The target is a thioredoxin-dependent peroxiredoxin from Gemmatimonadota.

Target sequence: MSSELPALGSRSPDFSAKASDGSTVSLTELLKNGSVALFFYPGDDTPGCNRQLSAVRDDLADFHAAGIQPFGVNPAGMESHAKYARKFDFNFPLLVDADRAIAAAFGALKDNGTGIQRSVLGIGRDGTICFAVRGAPPPAEVIAALEK

Starting minibinder sequence: PSPEERERIREEAIAPYREEYEQLEALRDEVRALAKAAGDSEEGQRLQAIIALLSEQIRARMRAILALRRQ

Predicted structure:
Amino acid sequence: MSSELPALGSRSPDFSAKASDGSTVSLTELLKNGSVALFFYPGDDTPGCNRQLSAVRDDLADFHAAGIQPFGVNPAGMESHAKYARKFDFNFPLLVDADRAIAAAFGALKDNGTGIQRSVLGIGRDGTICFAVRGAPPPAEVIAALEK
Amino acid sequence: PSPEERERIREEAIAPYREEYEQLEALRDEVRALAKAAGDSEEGQRLQAIIALLSEQIRARMRAILALRRQ
Repeated sequence: MSSELPALGSRSPDFSAKASDGSTVSLTELLKNGSVALFFYPGDDTPGCNRQLSAVRDDLADFHAAGIQPFGVNPAGMESHAKYARKFDFNFPLLVDADRAIAAAFGALKDNGTGIQRSVLGIGRDGTICFAVRGAPPPAEVIAALEK
Repeated sequence: PSPEERERIREEAIAPYREEYEQLEALRDEVRALAKAAGDSEEGQRLQAIIALLSEQIRARMRAILALRRQ
């Protein structure tokens, strides 16, 4: 059975992860400060991912004005994520999902169990799934969905 | 109306918002380039305020599109 995105309105899976900036984050702690948007992407420094995450970078002020904390999520290690963020000036964290547990929990793992299916998940302050789509929706779409 | 007709009607309603969204994004890109060139000056600060207003207008069109997709 292919993985499925969580249903809108359902309780979000919890997680903790290291981020590209050296910090460790948990969803429970993040939600104290606002809603969360997770951008699951197939690979560091690949053209589609570069475009999508650069759009997040460019609109980061809009995310923050709406009370939304965006994160990239991919299995690559800390050094790869840090290098990627420096190369493209990503001003938001990339989470290290080395065991793919976060991708699996959010239905972003491909059928082969290793690949990441590009997806965006939005989690409201109350811990519920408010946005869940495959692909690369523009930041404005993610923000519009989460600010409601 | 058939499923195909409902989708066509929905796309016709969405099209004007998509066009405005694209035009607003293009304008915001131009203002971002000007703001980068102006730096931290008074002109740069005014351009950042314009960028924020354009971002609000872009989101308004996206909200309309999302609402129409749900119908």

All structures and changes in binding described here are computational predictions, not experimental observations.

The first mutant, P3E with D29S, is predicted to be a better binder than the starting design and becomes the current lead. Both positions lie in the binder's first helix, and neither makes a stable contact with the target before or after mutation. The contacts therefore do not explain the gain, and neither mutation can be credited alone.

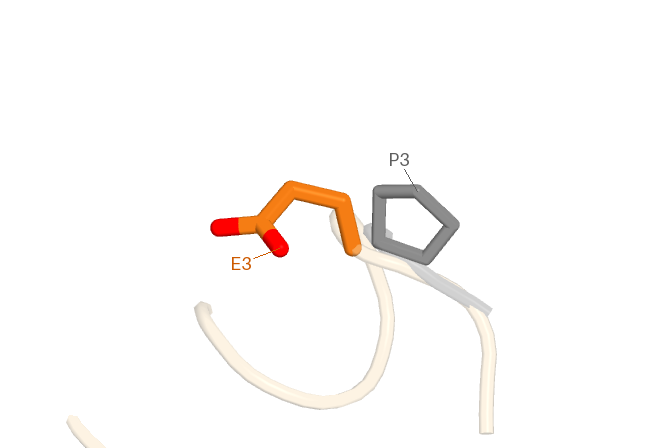
Binder mutation P3E, with no target residue near enough to draw; in the close-ups, old side chains are gray, new ones orange and target residues blue. These views use one predicted model apiece and draw its polar contacts as dashes; a bond that most other predictions lack is treated as absent in the text.

The binder with Q45R is expected to bind about as avidly as the current lead, and the mutation is not kept. Position 45, in the second helix, engages the target as neither glutamine nor arginine, so the added positive charge finds no lasting partner there.

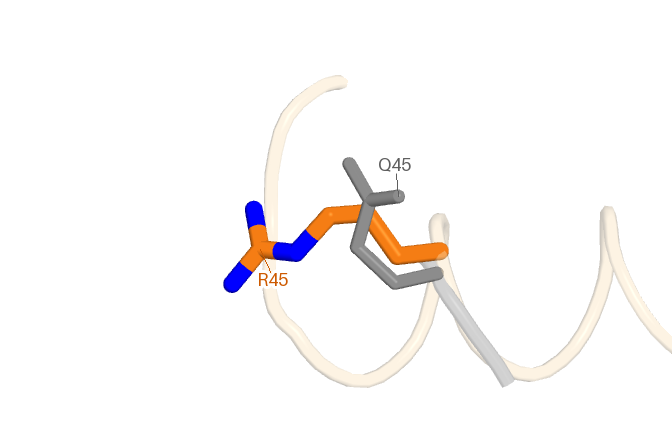
Binder mutation Q45R, with no target residue within drawing range.

The R32Y, M62Q, L66F mutant is computed to bind far less avidly than the current lead, and it has no reliably modelled pose. In the lead, R32 of the first helix forms a salt bridge with target D59, lies against target D58 and hydrogen-bonds to its backbone. On the second helix, M62 rests on target A140, E141 and A144, and L66 on target E141, A144 and A145. The mutations remove a positive charge, make one nonpolar contact polar and enlarge another, so any of them could be responsible.

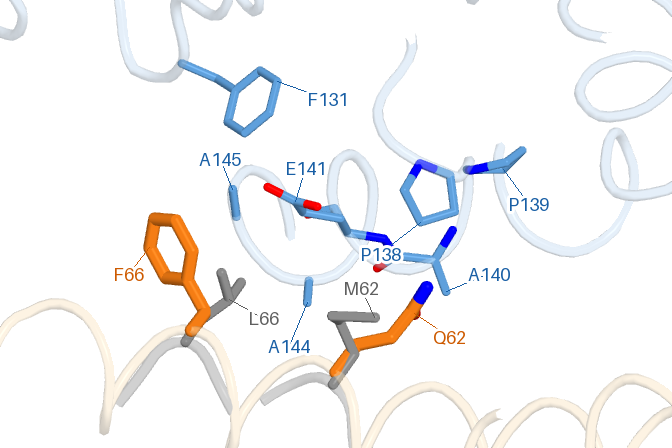
M62Q and L66F, overlaid on the earlier design's pose, near target P138, A140, E141, A144 and A145.

R59N yields a binder predicted to grip the target far less firmly than the current lead. Binder R59, in the second helix, forms salt bridges with target D62 and E147 and lies against target I143. No dependable pose emerges with asparagine. This short, polar residue probably supplies neither the charge for the acids nor a nonpolar surface for I143.

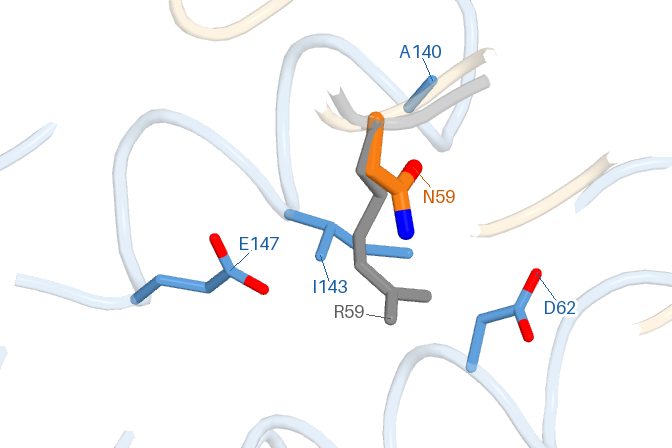
R59N beside target D62, A140, I143 and E147.

The R32M, R59Y, M62K mutant is dropped, with predicted binding far worse than that of the current lead and no credible placement on the target. Both arginines lose the charge that pairs them with target acids, while lysine brings a charge to the spot where methionine covers target A140 and A144. Their separate effects are unresolved.

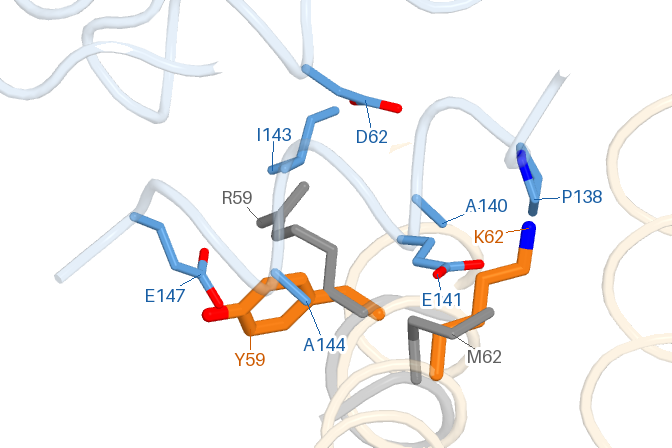
R59Y and M62K, superposed on the earlier design's pose, near target D62, A140, E141, I143, A144 and E147.

Carrying R32Y alone, the binder is predicted to be severely impaired relative to the current lead, and its pose is uncertain. This mutation is thus enough to account for the loss in the earlier mutant that contained it. Tyrosine can donate a hydrogen bond, but it is rigid and uncharged, and probably cannot replace arginine's combined hold on target D59 and the D58 backbone.

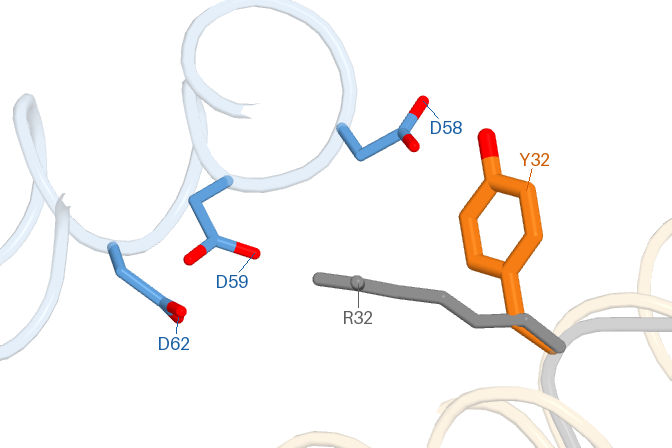
R32Y, shown on the earlier design's pose, beside target D58, D59 and D62.

The P16F, Q23R, K36A mutant is a worse binder than the current lead in the prediction and is set aside. All three positions are in the first helix, without persistent target contacts in either design. An indirect effect on the binder's fold is possible, but the contacts offer no explanation.

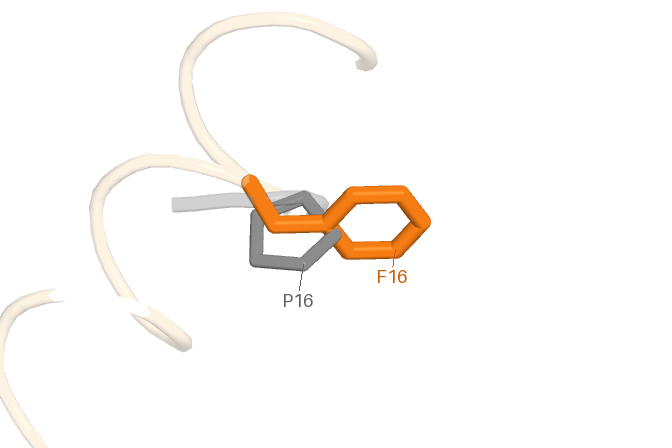
Binder mutation P16F, with no target residue close enough to show.

The binder with R28N and M62W is expected to bind far less avidly than the current lead. Binder R28, in the first helix, forms salt bridges with target D59 and D62, which neutral asparagine cannot make. Tryptophan, meanwhile, may be too bulky for the place methionine occupies against target A140, E141 and A144. The mutant has no trustworthy pose, and either change could be the cause.

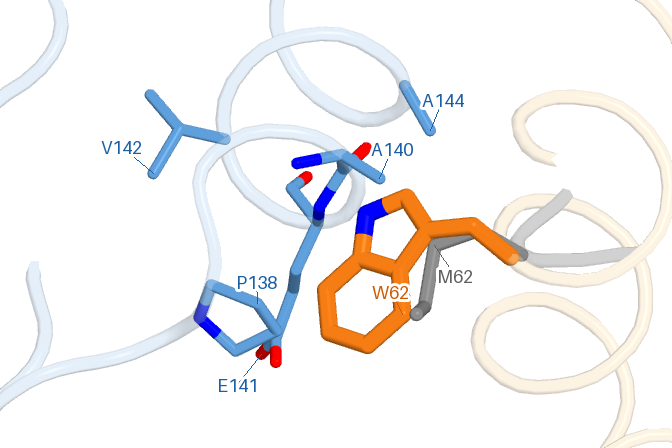
M62W, overlaid on the earlier design's pose, near target P138, A140, E141, V142 and A144.

The R59I, A64V, L66W mutant is predicted to bind more avidly than the current lead and replaces it. All three mutations lie in the second helix. Binder I59 gives up arginine's salt bridges but packs against target D62 and I143. W66 keeps the contacts with target E141 and A145, loses A144 and reaches F131, while position 64 stays clear of the target. The individual contributions are unknown, but the salt bridges from position 59 are evidently dispensable here. The contrast with asparagine suggests that nonpolar packing can take their place.

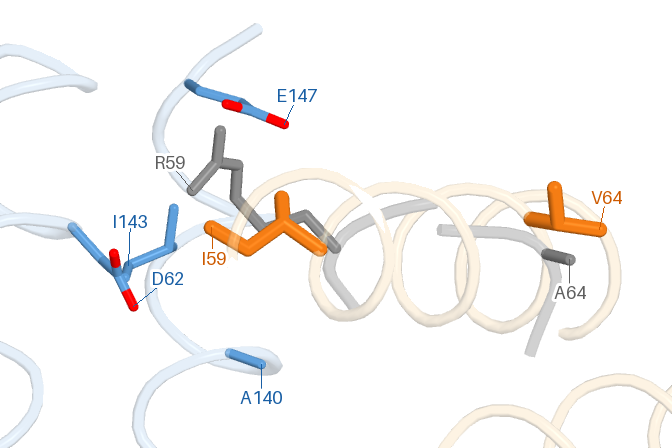
R59I and A64V, with target D62, A140, I143 and E147.

Together, S55D, M62R and R63Y yield a binder expected to grip far less firmly than the current lead, with no well-defined pose. In the lead's second helix, S55 hydrogen-bonds to target D62 and R63 forms a salt bridge with target E147. Aspartate at 55 would face a like charge, tyrosine at 63 cannot form the salt bridge, and arginine at 62 puts a charge over the target's alanines. Each is a plausible liability.

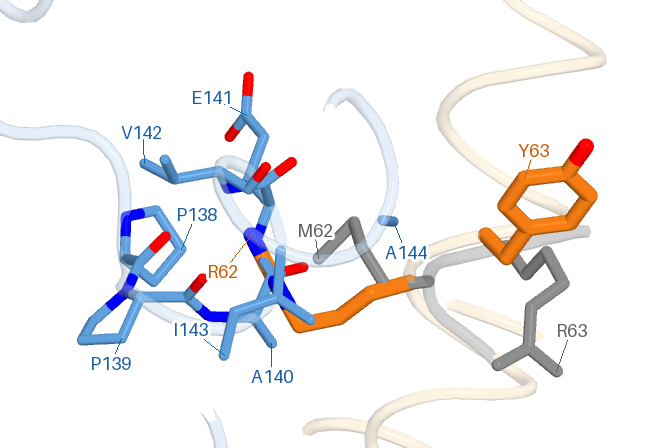
M62R and R63Y, placed on the earlier design's pose, near target P138, A140, E141, I143 and A144.

The E7Q mutant brings no gain and no loss, with predicted binding close to that of the current lead, and is not retained. It removes a negative charge early in the first helix, where neither side chain holds a contact with the target.

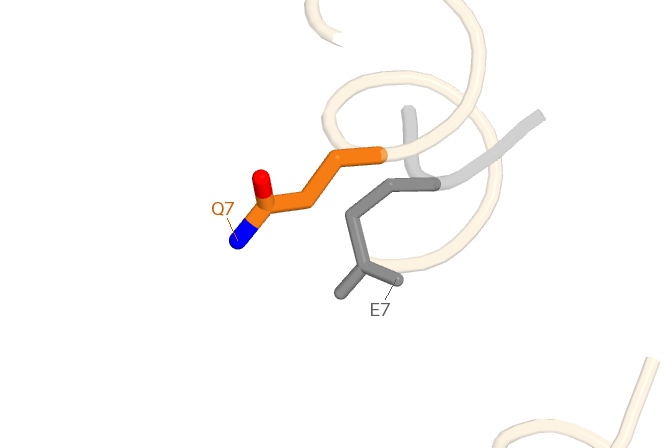
Binder mutation E7Q, with no target residue near enough to appear.

Carrying W66L, the binder is greatly improved in predicted binding over the current lead, and this mutant takes its place. The restored leucine gives up target F131 but regains A144 alongside E141 and A145, and binder I59 now also touches target A144. The smaller side chain probably lets the second helix sit more snugly against the target's alanines. The earlier triple mutant therefore appears to have gained despite its tryptophan, through R59I, A64V or both.

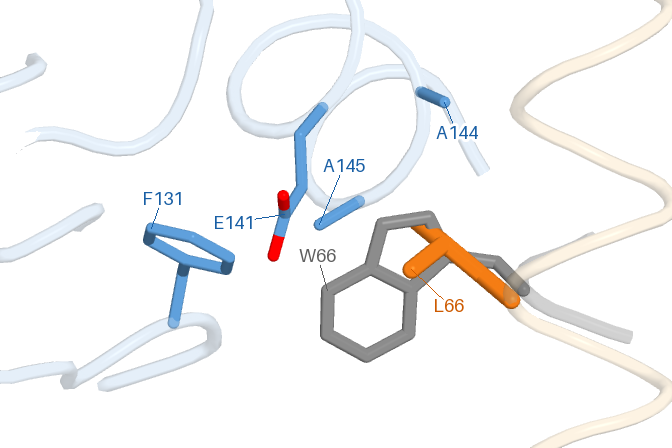
W66L beside target F131, E141, A144 and A145.

The R32I, S55K mutant is predicted to be a far worse binder than the current lead and cannot be positioned with confidence. Isoleucine lacks the charge and hydrogen-bond donors that R32 presents to target D58 and D59. Lysine could in principle pair with target D62, but is much longer than the serine that bonds to it. Because changing R32 can be so costly by itself, this result says little about S55K.

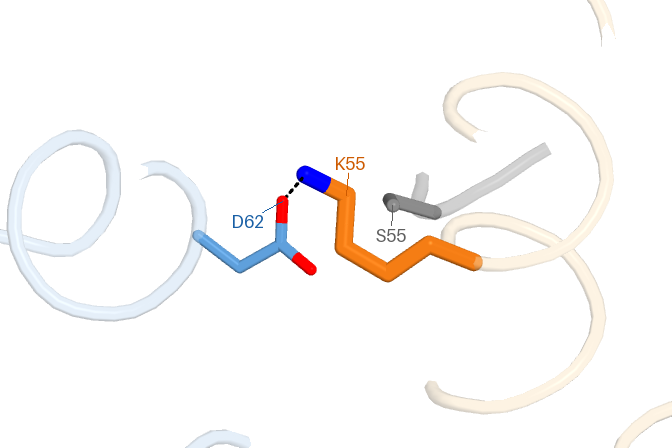
S55K beside target D62.

The binder with R28V, M62I and R63K is expected to bind far less avidly than the current lead, and its pose is unresolved. Valine cannot maintain the salt bridges from R28 to target D59 and D62. The other mutations are more conservative, although branched isoleucine may fit the target's alanines differently from methionine, and lysine may pair differently with target E147. The loss cannot be assigned to any one of them.

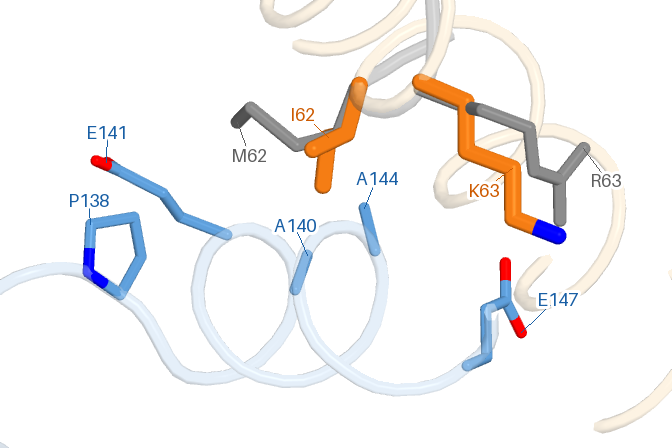
M62I and R63K, superposed on the earlier design's pose, near target P138, A140, E141, A144 and E147.

The R32F mutant is computed to bind far less avidly than the current lead, and no reliable complex is modelled. Phenylalanine might lie against target D58, but its side chain can neither bond to that backbone nor pair with target D59. As with tyrosine, the result suggests that bulk is no substitute for arginine's polar interactions.

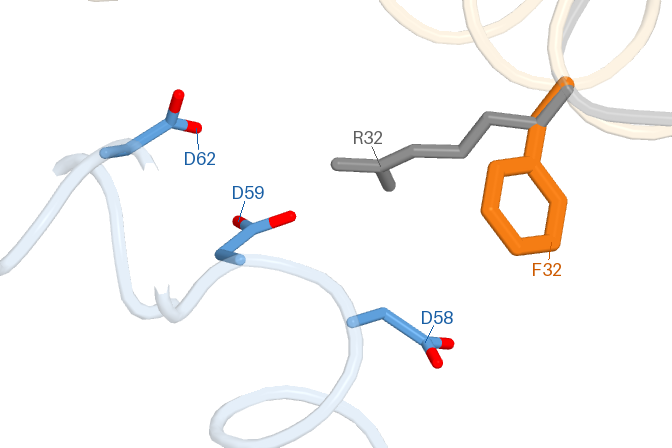
R32F, shown on the earlier design's pose, beside target D58, D59 and D62.

R69G yields a binder predicted to grip about as firmly as the current lead, which stays unchanged. Binder R69, near the end of the second helix, forms a salt bridge with target E141, whereas glycine makes no lasting contact. That bridge apparently contributes little, perhaps because it lies at the solvent-exposed edge of the interface.

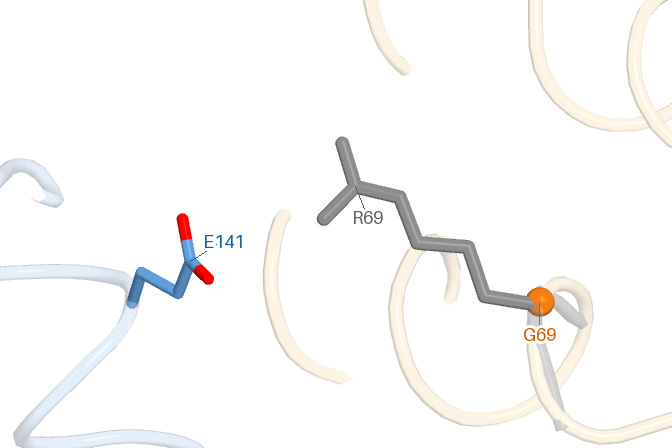
R69G beside target E141.

The R32Q, R63Q mutant is dropped, as it is expected to bind far worse than the current lead and lacks a convincing pose. Glutamine can still form hydrogen bonds, but it is shorter than arginine and neutral, so it cannot sustain the salt bridges to target D59 and E147. The loss fits the other mutants at binder position 32 and leaves the separate role of R63 open.

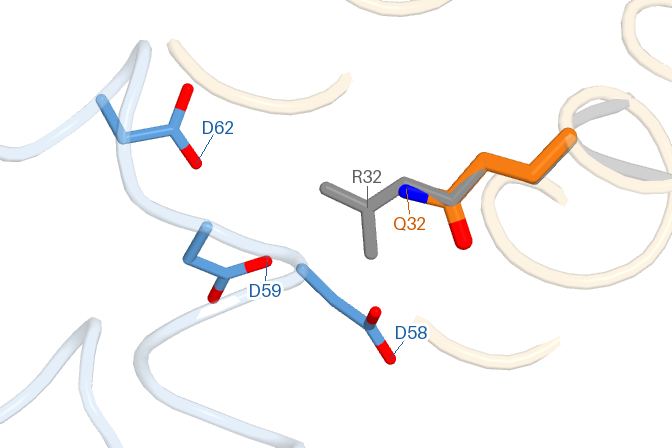
R32Q, overlaid on the earlier design's pose, beside target D58, D59 and D62.

The best design overall is the lead obtained with W66L, which differs from the start by P3E, D29S, R59I and A64V. It is predicted to bind far better than the starting design, through a confidently modelled interface.

Final sequence: PSEEERERIREEAIAPYREEYEQLEALRSEVRALAKAAGDSEEGQRLQAIIALLSEQIIARMRVILALRRQ

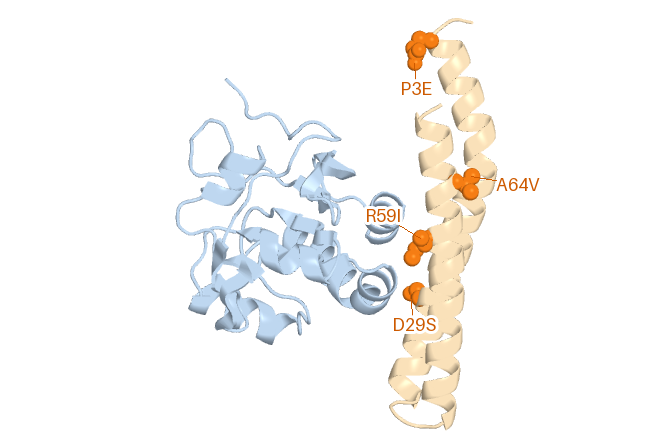
The final complex, with the target in pale blue, the binder in pale orange and side chains that differ from the start as orange spheres.

The predictions favor a binder that pairs positive charge with the target's acidic patch at D58, D59 and D62 and lays moderately sized nonpolar side chains along its helix from A140 to A145. At the acidic patch, arginine at binder position 32 has the clearest support: aromatic replacements alone sharply weaken predicted binding, and every combination that removes it also fares badly. Binder R28 and S55 engage the same patch, and R63 pairs with target E147. Retaining them is the safer choice, although none was mutated alone.

Along the target helix, the favored binder residues are I59, which in the final design covers target A140, I143 and A144, together with M62 and L66. Methionine at 62 was replaced only in combinations, all unfavorable, whereas the preference for leucine over tryptophan at 66 is shown directly. The salt bridge from binder R69 appears optional. The predictions argue against stripping charge from the arginines at 28 and 32, placing a short polar residue such as asparagine at 59, or crowding position 66 with a large ring.